# Variants of an antibody Fv against a bacterial CENP-V/GFA domain-containing protein

The starting design was an antibody Fv modelled with all six complementarity-determining regions (CDRs) against its target, a bacterial CENP-V/GFA domain-containing protein. Structures and outcomes alike were computed rather than measured, with each effect drawn from a comparison of predicted interfaces.

Target sequence: MLEGTCLCGSVRWNLSSIPTSATACSCTACRRYGTLWAYGWEGEEVTLSGQTTAFVRGDSLSFNFCPACGNVSHWRGLGTNEQGKRRVAVNLRLTEPGPIENVPIRHFDGLDSWESRPDDGKCVKDMWF

Starting design: VH: QVQLQESGPGLVKPSETLSLTCTVSGFSDYILILHWVRQAPGKGLEWLGVIDSFEAIDYNTPFTSRLTISVDTSKNQFSLKLSSVTAADTAVYYCARSLLDGDIHWGQGTLVTVSS VL: EIVLTQSPDFQSVTPKEKVTITCRASQSVIDDLHWYQQKPDQSPKLLIKHASTLLSGIPSRFSGSGSGTDFTLTINSLEAEDAATYYCQQNYKRKWTFGQGTKLEIK

Modelled complex:
């Protein structure tokens, strides 16, 4: 069980287990937000609470941030599959670093190739700044 | 760099099913959003539907009874099937993908002719 | 459904003239409005993304403006090669829509 909260504490997410990777995406949106993503199904691996403001750029997904403190909490898929499941990703920067410091970084090229780059051996602790 | 490639038969008989595939770059744990668009000769652009790599689907309303869009994430392939075709379904068919920042990348298109 | 209405449907134009094409959305699309050029027997080519951002390789005589519901594509000093059909398109919603097209011909 891993919990993330925004800076002011009003927005929260819970992840049922420690993620096996943390995704750093290079697309123009993710780069500007500086996020590290862990994925799950809403209402299964991931539970979300607190009121967010959604930013939707085009038809992709919504980026959800705390309206009070501005932290980006998660992105949320715009539709559901035939089983009624919705994909979400939580921003791992909202959790304390200790539990995830050794989780490997997946460098995803969201700008050009749309593929993960080769593993460089970096973990969250190497990227925590 | 060609990252979207439509493929399928160029000729389909009336009343049969038109089948196309679009192959894209990898997307195992990340959402990929793919649209299908067509253009009949001398006509405008017509949106058919959208699917993402987690199988959330929307169809253009006139096509809901005839159109099936699907994804095979193990092959990075998206598929389109349009049943009960007529000459009105003759068109160039495109796949296009949405990026998370709202940018759009288009495939080259493939002509499908519906003829006896 | 977001309806995009272009104006005019057709225009016969003289080289060097300034040409203005409009696209009106039935509800706000903020800046998720894109412009395409399509020459005969070719695929559509994206000219301008997000209302006003000119793509690399597109001549500077092309420009886009607007936000919300009212958008404009401008060609300052038309050239013969600009004879084509122009479409606007929104991706503000997952269900894309396109304008009906504006055909430009050279006199």
């Amino acid at each position: 069980m891993l919990e993330g909260t925004c800076l002011c504490g009003s927005v929260r997410w819970n992840l049922s287990s420690i993620p096996t990777s943390a995704t750093a995406c290079s697309c123009t949106a993710c780069r500007r937000y500086g996020t590290l993503w862990a994925y799950g199904w809403e209402g299964e691996e991931v539970t979300l609470s607190g009121q967010t403001t959604a930013f939707v750029r085009g038809d992709s997904l919504s980026f959800n941030f705390c309206p009070a403190c501005g932290n980006v909490s998660h992105w949320r898929g715009l539709g559901t599959n035939e089983q009624g499941k919705r994909r979400v990703a939580v921003n791992l920067r909202l959790t304390e670093p200790g539990p995830i410091e050794n989780v490997p970084i997946r460098h995803f090229d969201g700008l050009d190739s749309w593929e993960s780059r080769p593993d460089d051996g970096k973990c969250v602790k190497d990227m925590w700044f | 760099q060609v990252q979207l490639q439509e493929s399928g038969p160029g000729l389909v008989k009336p009343s049969e099913t038109l089948s196309l595939t679009c192959t894209v770059s990898g997307f195992s744990d990340y959402i990929l959003i793919l649209h299908w668009v067509r253009q009949a000769p001398g006509k405008g652009l017509e949106w058919l539907g959208v699917i993402d790599s987690f199988e959330a689907i929307d169809y253009n309303t006139p096509f809901t009874s005839r159109l099936t869009i699907s994804v095979d994430t193990s092959k990075n392939q998206f598929s389109l099937k349009l049943s009960s075709v007529t000459a009105a379904d003759t068109a160039v068919y495109y796949c296009a993908r949405s990026l998370l920042d709202g940018d759009i990348h288009w495939g080259q298109g493939t002509l499908v002719t519906v003829s006896s | 459904e977001i309806v995009l209405t272009q104006s005019p449907d057709f225009q016969s134009v003289t080289p060097k003239e300034k040409v203005t094409i409009t696209c009106r959305a039935s509800q706000s699309v903020i800046d998720d409005l894109h412009w395409y050029q399509q020459k005969p027997d070719q695929s559509p080519k994206l000219l301008i993304k997000h209302a006003s951002t000119l793509l690399s390789g597109i001549p500077s005589r092309f420009s886009g403006s607007g936000s919300g519901t009212d958008f404009t594509l401008t060609i300052n000093s038309l050239e013969a090669e600009d004879a084509a059909t122009y479409y606007c398109q929104q991706n503000y919603k997952r269900k894309w829509t396109f304008g009906q097209g504006t055909k430009l011909e050279i006199k």

Residues are numbered sequentially along each chain. Heavy-chain Tyr30, Leu32, Arg97, Leu99 and Leu100 gathered around target Trp114, while heavy-chain Phe54 lay against target Trp41 and Arg87. Both chains met the polar target loop from Arg57 to Ser60, where Asp59 formed hydrogen bonds with heavy-chain His35 and Ser98 and light-chain Asn91 and Trp96. Salt bridges joined heavy-chain Asp29 to target Arg106 and light-chain Asp31 to target Arg57. This design served as the initial running best.

## 1. Heavy-chain serine 98 to alanine

Mutating heavy-chain serine 98 to alanine in CDR-H3 gave a poorer predicted binder. The serine had formed a hydrogen bond with target Asp59, and alanine has no hydroxyl to offer a carboxylate. Loss of that bond is a plausible cause, although the variant could not be placed reliably on the target. Serine was retained.

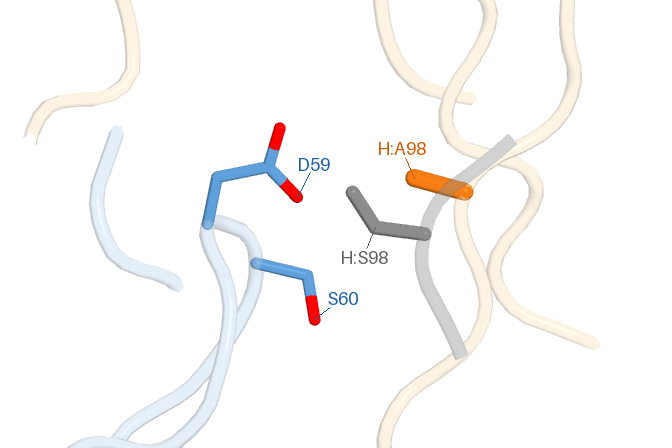
Heavy-chain serine 98 to alanine, with the old side chain in gray, the new one in orange, and target Asp59 and Ser60 in blue. Throughout, dashed lines are the polar contacts of just the one model drawn; the text follows the consensus of the predictions, so the two can differ.

## 2. Heavy-chain aspartate 29 to tryptophan and serine 98 to tyrosine

Together, heavy-chain aspartate 29 to tryptophan and serine 98 to tyrosine were predicted to impair binding. Large aromatic groups replaced both the CDR-H1 charge paired with target Arg106 and the small CDR-H3 partner of target Asp59. No dependable complex emerged, and either mutation could have been responsible. Neither was kept.

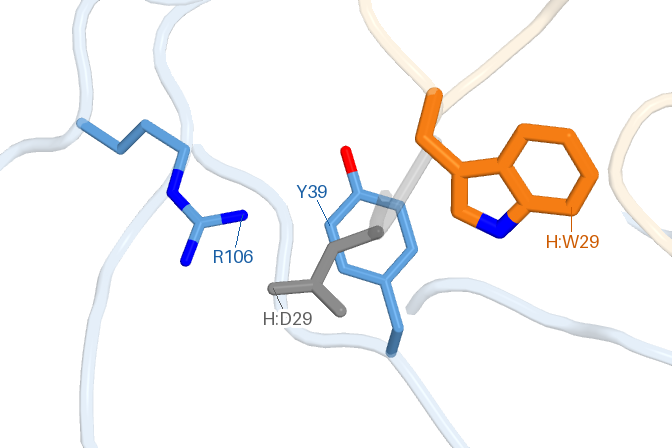
Heavy-chain aspartate 29 to tryptophan, overlaid on the earlier design's pose beside target Tyr39 and Arg106.

## 3. Heavy-chain leucine 32 to tyrosine and alanine 56 to glycine

The variant combining heavy-chain leucine 32 to tyrosine with alanine 56 to glycine was a poorer predicted binder and was set aside. Leu32 in CDR-H1 had rested against target Trp114, and Ala56 in CDR-H2 against target Gly79 and Thr80. Tyrosine adds bulk, while glycine removes a methyl group and loosens the backbone. The resulting binding mode was uncertain, and this variant could not separate the two effects.

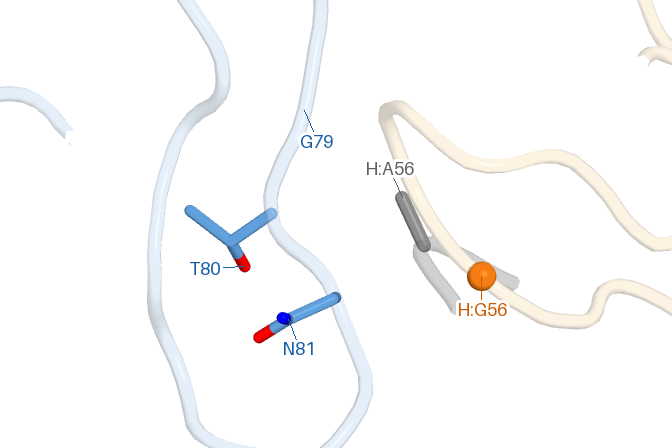
Heavy-chain alanine 56 to glycine, with target Gly79, Thr80 and Asn81.

## 4. Heavy-chain leucine 32 to tyrosine

On its own, heavy-chain leucine 32 to tyrosine was predicted to impair binding. Its new contacts could not be established, but a longer, rigid ring may fit less well than leucine beside target Trp114. This mutation could account for the preceding result, leaving the effect of glycine at heavy-chain position 56 unknown. Leucine stayed.

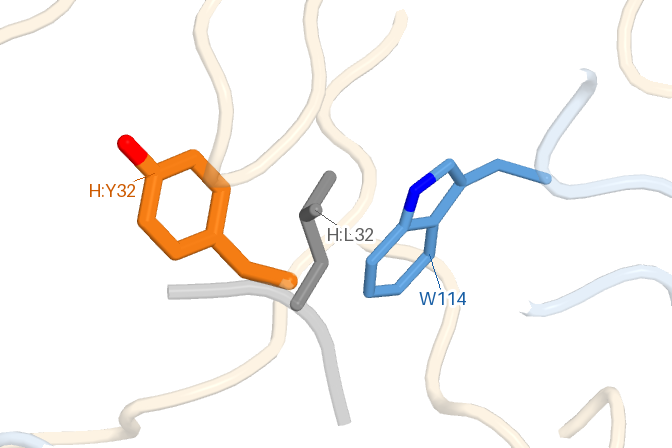
Heavy-chain leucine 32 to tyrosine, beside target Trp114.

## 5. Light-chain lysine 95 to arginine

Changing light-chain lysine 95 to arginine left predicted binding essentially unchanged. Neither residue made a lasting contact with the target from this CDR-L3 position, and both carry a positive charge, which probably explains the tolerance. Elsewhere, a backbone hydrogen bond to target Ser60 passed from heavy-chain Leu99 to Leu100. The starting design remained the running best.

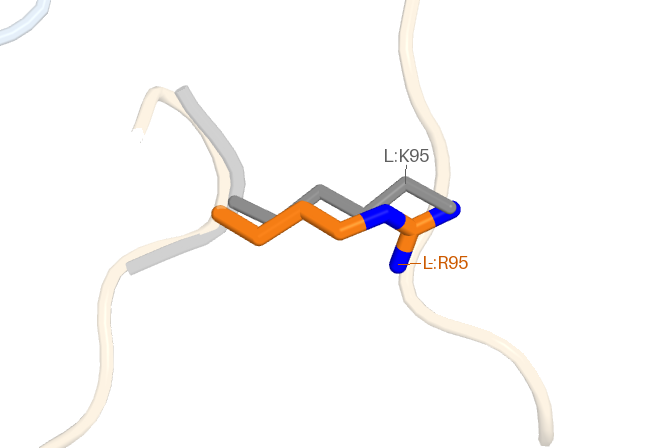
Light-chain lysine 95 to arginine, with no target residue near enough to be drawn.

## 6. Heavy-chain serine 98 to asparagine

Heavy-chain serine 98 to asparagine produced a far poorer predicted binder and was not carried forward. Asparagine can donate hydrogen bonds, but its larger amide may not meet target Asp59 with the geometry of the serine hydroxyl. No trustworthy structure was available to check this. With the alanine and tyrosine variants, the result suggested that the site needs a donor that is also small.

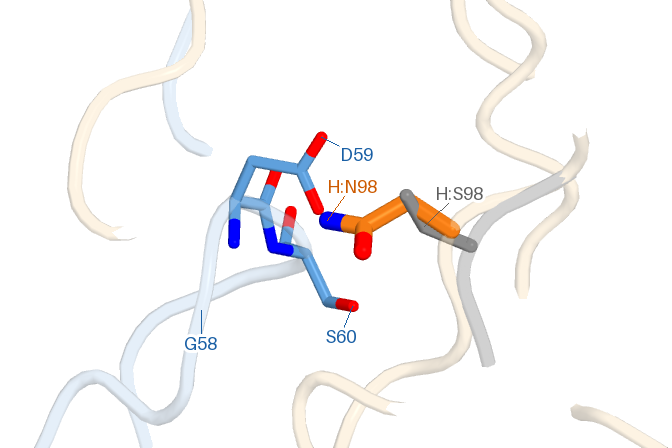
Heavy-chain serine 98 to asparagine, overlaid on the earlier design's pose with target Gly58, Asp59 and Ser60.

## 7. Heavy-chain isoleucine 33 to serine

The mutation of heavy-chain isoleucine 33 to serine was predicted to improve binding greatly. In CDR-H1, isoleucine had pressed a nonpolar side chain against target Ser60, whereas serine formed a hydrogen bond with it. A small hydroxyl probably suited this polar loop better and gave neighboring residues room to settle.

Heavy-chain Tyr30 gained a hydrogen bond to target Trp37, and heavy-chain Ile31 came against target Ser60. In exchange, hydrogen bonds involving backbone atoms were lost between heavy-chain Leu99 and target Ser60, light-chain Asp32 and target Gly58, and light-chain Asn91 and target Asp59. This variant became the running best.

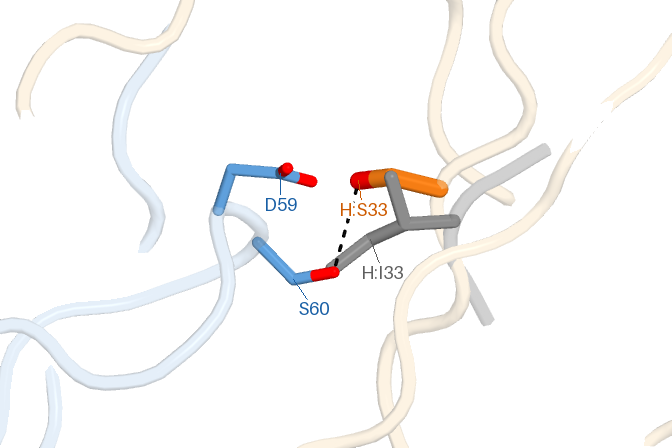
Heavy-chain isoleucine 33 to serine, with target Asp59 and Ser60.

## 8. Heavy-chain aspartate 101 to histidine

A much poorer predicted binder resulted from heavy-chain aspartate 101 to histidine. In the running best, this CDR-H3 aspartate only grazed target Thr28 and Arg57, and the variant had no well-defined placement, so the contacts did not explain the size of the effect. A negative charge near target Arg57, or a role in shaping CDR-H3, may have mattered. Aspartate was kept.

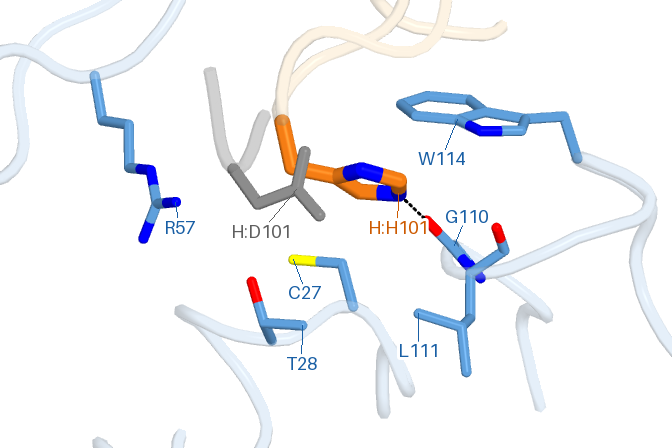
Heavy-chain aspartate 101 to histidine, among target residues including Cys27, Thr28, Arg57 and Trp114.

## 9. Heavy-chain alanine 56 to serine

Heavy-chain alanine 56 to serine was predicted to impair binding severely and was dropped. The alanine had lain against target Gly79 and Thr80, while the serine's contacts could not be assigned with confidence. Partly burying a hydroxyl against this loop may have cost more in lost hydration than it returned.

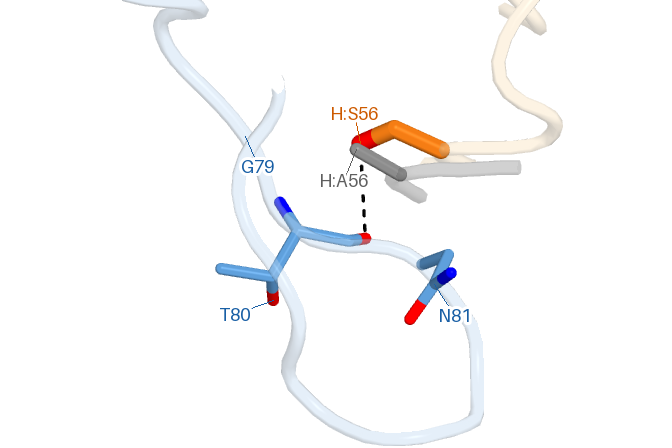
Heavy-chain alanine 56 to serine, next to target Gly79, Thr80 and Asn81.

## 10. Heavy-chain glutamate 55 to glycine

Predicted binding was about the same after the mutation of heavy-chain glutamate 55 to glycine. Both residues merely brushed target Thr80, Asn81 and Glu82, suggesting that this CDR-H2 side chain contributed little. The running best did not change.

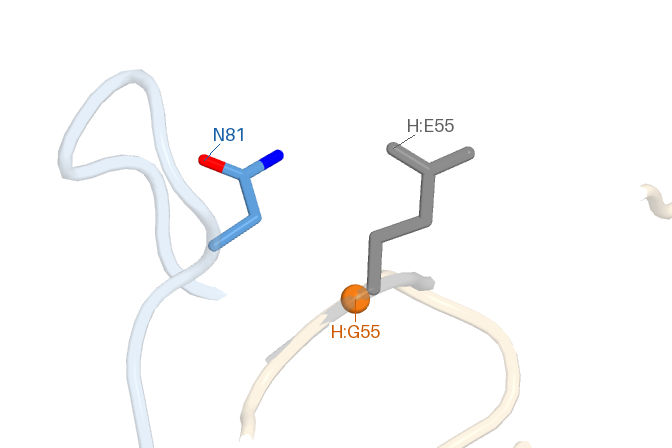
Heavy-chain glutamate 55 to glycine, near target Asn81.

## 11. Light-chain asparagine 91 to histidine

Light-chain asparagine 91 to histidine made the Fv a poorer predicted binder. The CDR-L3 asparagine had only marginal contact with target Gly58 and Asp59, whereas histidine sat against both and hydrogen-bonded to Asp59. Heavy-chain Ser33 also gained a hydrogen bond to target Asp59, and heavy-chain Phe54 reached target Trp75. However, heavy-chain Tyr30 lost its contacts with target Cys25 and Trp37, including the hydrogen bond. The larger ring may have shifted the Fv in a way that outweighed the local gains. Asparagine was retained.

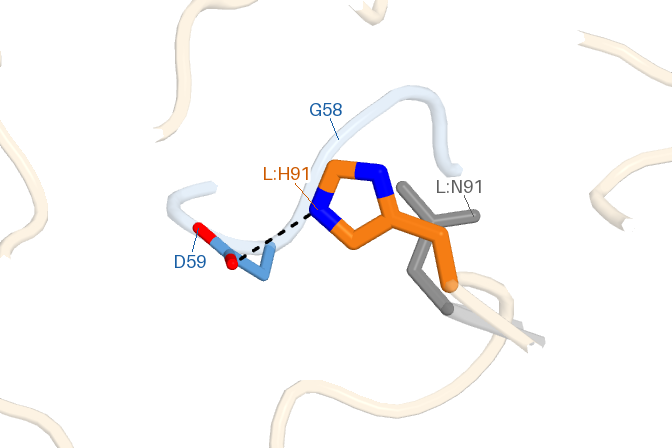
Light-chain asparagine 91 to histidine, with target Gly58 and Asp59.

## 12. Heavy-chain alanine 56 to serine and leucine 99 to tryptophan

Pairing heavy-chain alanine 56 to serine with leucine 99 to tryptophan was predicted to impair binding greatly. The serine kept contact with target Gly79 and Thr80 and added a hydrogen bond to the Thr80 backbone. In CDR-H3, the tryptophan met target Trp114, as leucine had, and extended to Gly110, Leu111 and Asp112. Meanwhile, packing was lost between heavy-chain Tyr30 and target Trp37, and between light-chain Arg94 and target Leu78.

Because the serine alone had been strongly unfavorable, the tryptophan could not be blamed, though its added contacts did not rescue the variant. Both mutations were discarded.

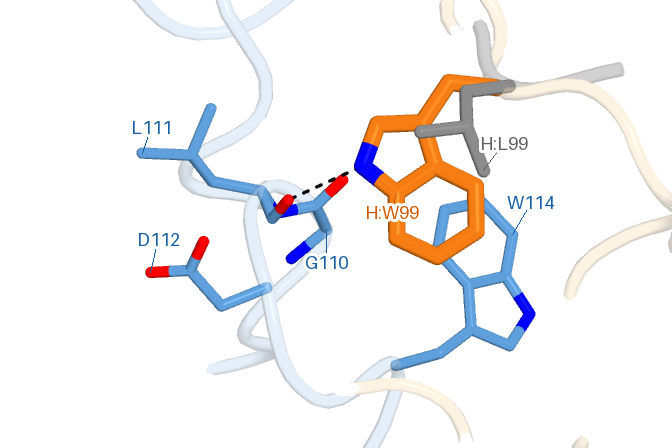
Heavy-chain leucine 99 to tryptophan, with target Gly110, Leu111, Asp112 and Trp114.

## 13. Heavy-chain phenylalanine 54 to tyrosine and light-chain lysine 93 to glycine

Combining heavy-chain phenylalanine 54 to tyrosine with light-chain lysine 93 to glycine yielded a better predicted binder. The tyrosine preserved the aromatic contact of CDR-H2 with target Trp41 and Arg87. In CDR-L3, the lysine had no persistent partner on the target, but glycine formed a backbone-to-backbone hydrogen bond with target Gly58. Light-chain Asp32 regained its bond to the same residue and light-chain Tyr92 met target Val56, while heavy-chain Ile31 lost contact with target Ser60.

Glycine's flexibility may have let CDR-L3 follow the target loop more closely, but neither mutation was tested alone. Both were carried into the new running best.

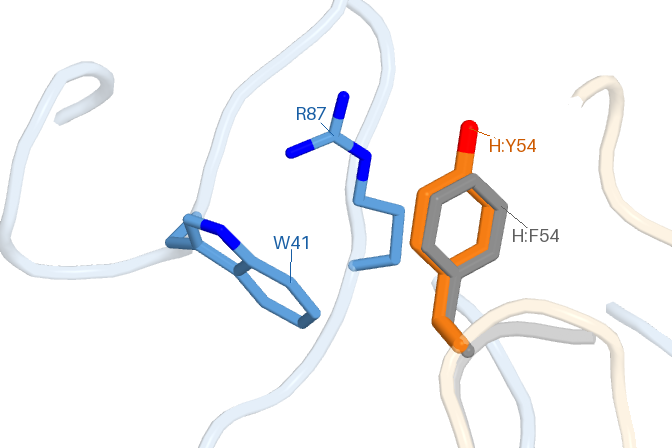
Heavy-chain phenylalanine 54 to tyrosine, beside target Trp41 and Arg87.

## 14. Heavy-chain leucine 99 to valine

Mutating heavy-chain leucine 99 to valine gave a far better predicted binder. Both side chains lay against target Trp114, and the new contacts appeared in CDR-H1. Heavy-chain Ile31 recovered its contact with target Ser60 and formed a backbone hydrogen bond to target Trp114, while heavy-chain Ser33 added a hydrogen bond to target Asp59. The shorter valine may have preserved the hydrophobic contact while letting CDR-H1 seat more closely. The mutation was kept.

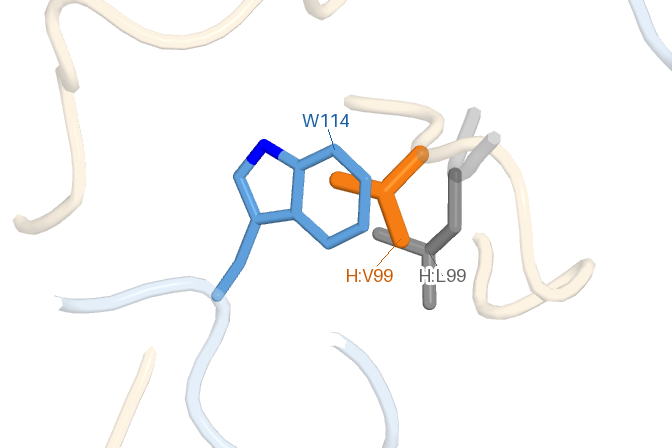
Heavy-chain leucine 99 to valine, beside target Trp114.

## The final design and what the predictions favor

Variant 14 was the best overall, a far better predicted binder than the starting design, with a confidently modelled interface. It carried heavy-chain isoleucine 33 to serine, phenylalanine 54 to tyrosine and leucine 99 to valine, together with light-chain lysine 93 to glycine.

Final design: VH: QVQLQESGPGLVKPSETLSLTCTVSGFSDYILSLHWVRQAPGKGLEWLGVIDSYEAIDYNTPFTSRLTISVDTSKNQFSLKLSSVTAADTAVYYCARSVLDGDIHWGQGTLVTVSS VL: EIVLTQSPDFQSVTPKEKVTITCRASQSVIDDLHWYQQKPDQSPKLLIKHASTLLSGIPSRFSGSGSGTDFTLTINSLEAEDAATYYCQQNYGRKWTFGQGTKLEIK

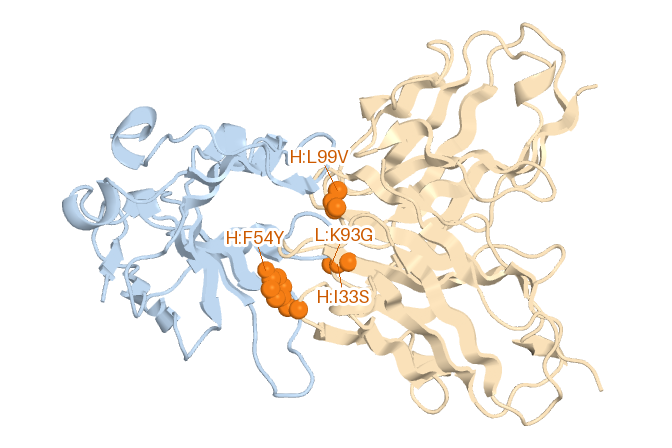
The whole final complex, with the target in pale blue, the binder in pale orange, and side chains that differ from the start as orange spheres.

At the target loop from Arg57 to Ser60, the predictions favored well-fitted polar partners. These were small hydroxyls at heavy-chain positions 33 and 98, further hydrogen bonds to target Asp59 from heavy-chain His35 and light-chain Asn91 and Trp96, and the negative charge of light-chain Asp31 opposite target Arg57. Around target Trp114, they favored heavy-chain Tyr30 with aliphatic neighbors: Leu32, Leu100 and a compact Val99. Heavy-chain Tyr54 against target Trp41 and Arg87 and light-chain Gly93 beside target Gly58 were favored as a pair. The best design also kept heavy-chain Asp29 at target Arg106, Asp101 at target Thr28, and the small, nonpolar Ala56 against target Gly79 and Thr80.

The predictions argued against replacing heavy-chain Ser98, and against tyrosine at heavy-chain position 32, isoleucine at 33, serine at 56, and histidine at heavy-chain 101 or light-chain 91. They favored side chains small enough to let the surrounding loops fit, and extra contacts at a mutated residue did not by themselves make a better predicted binder.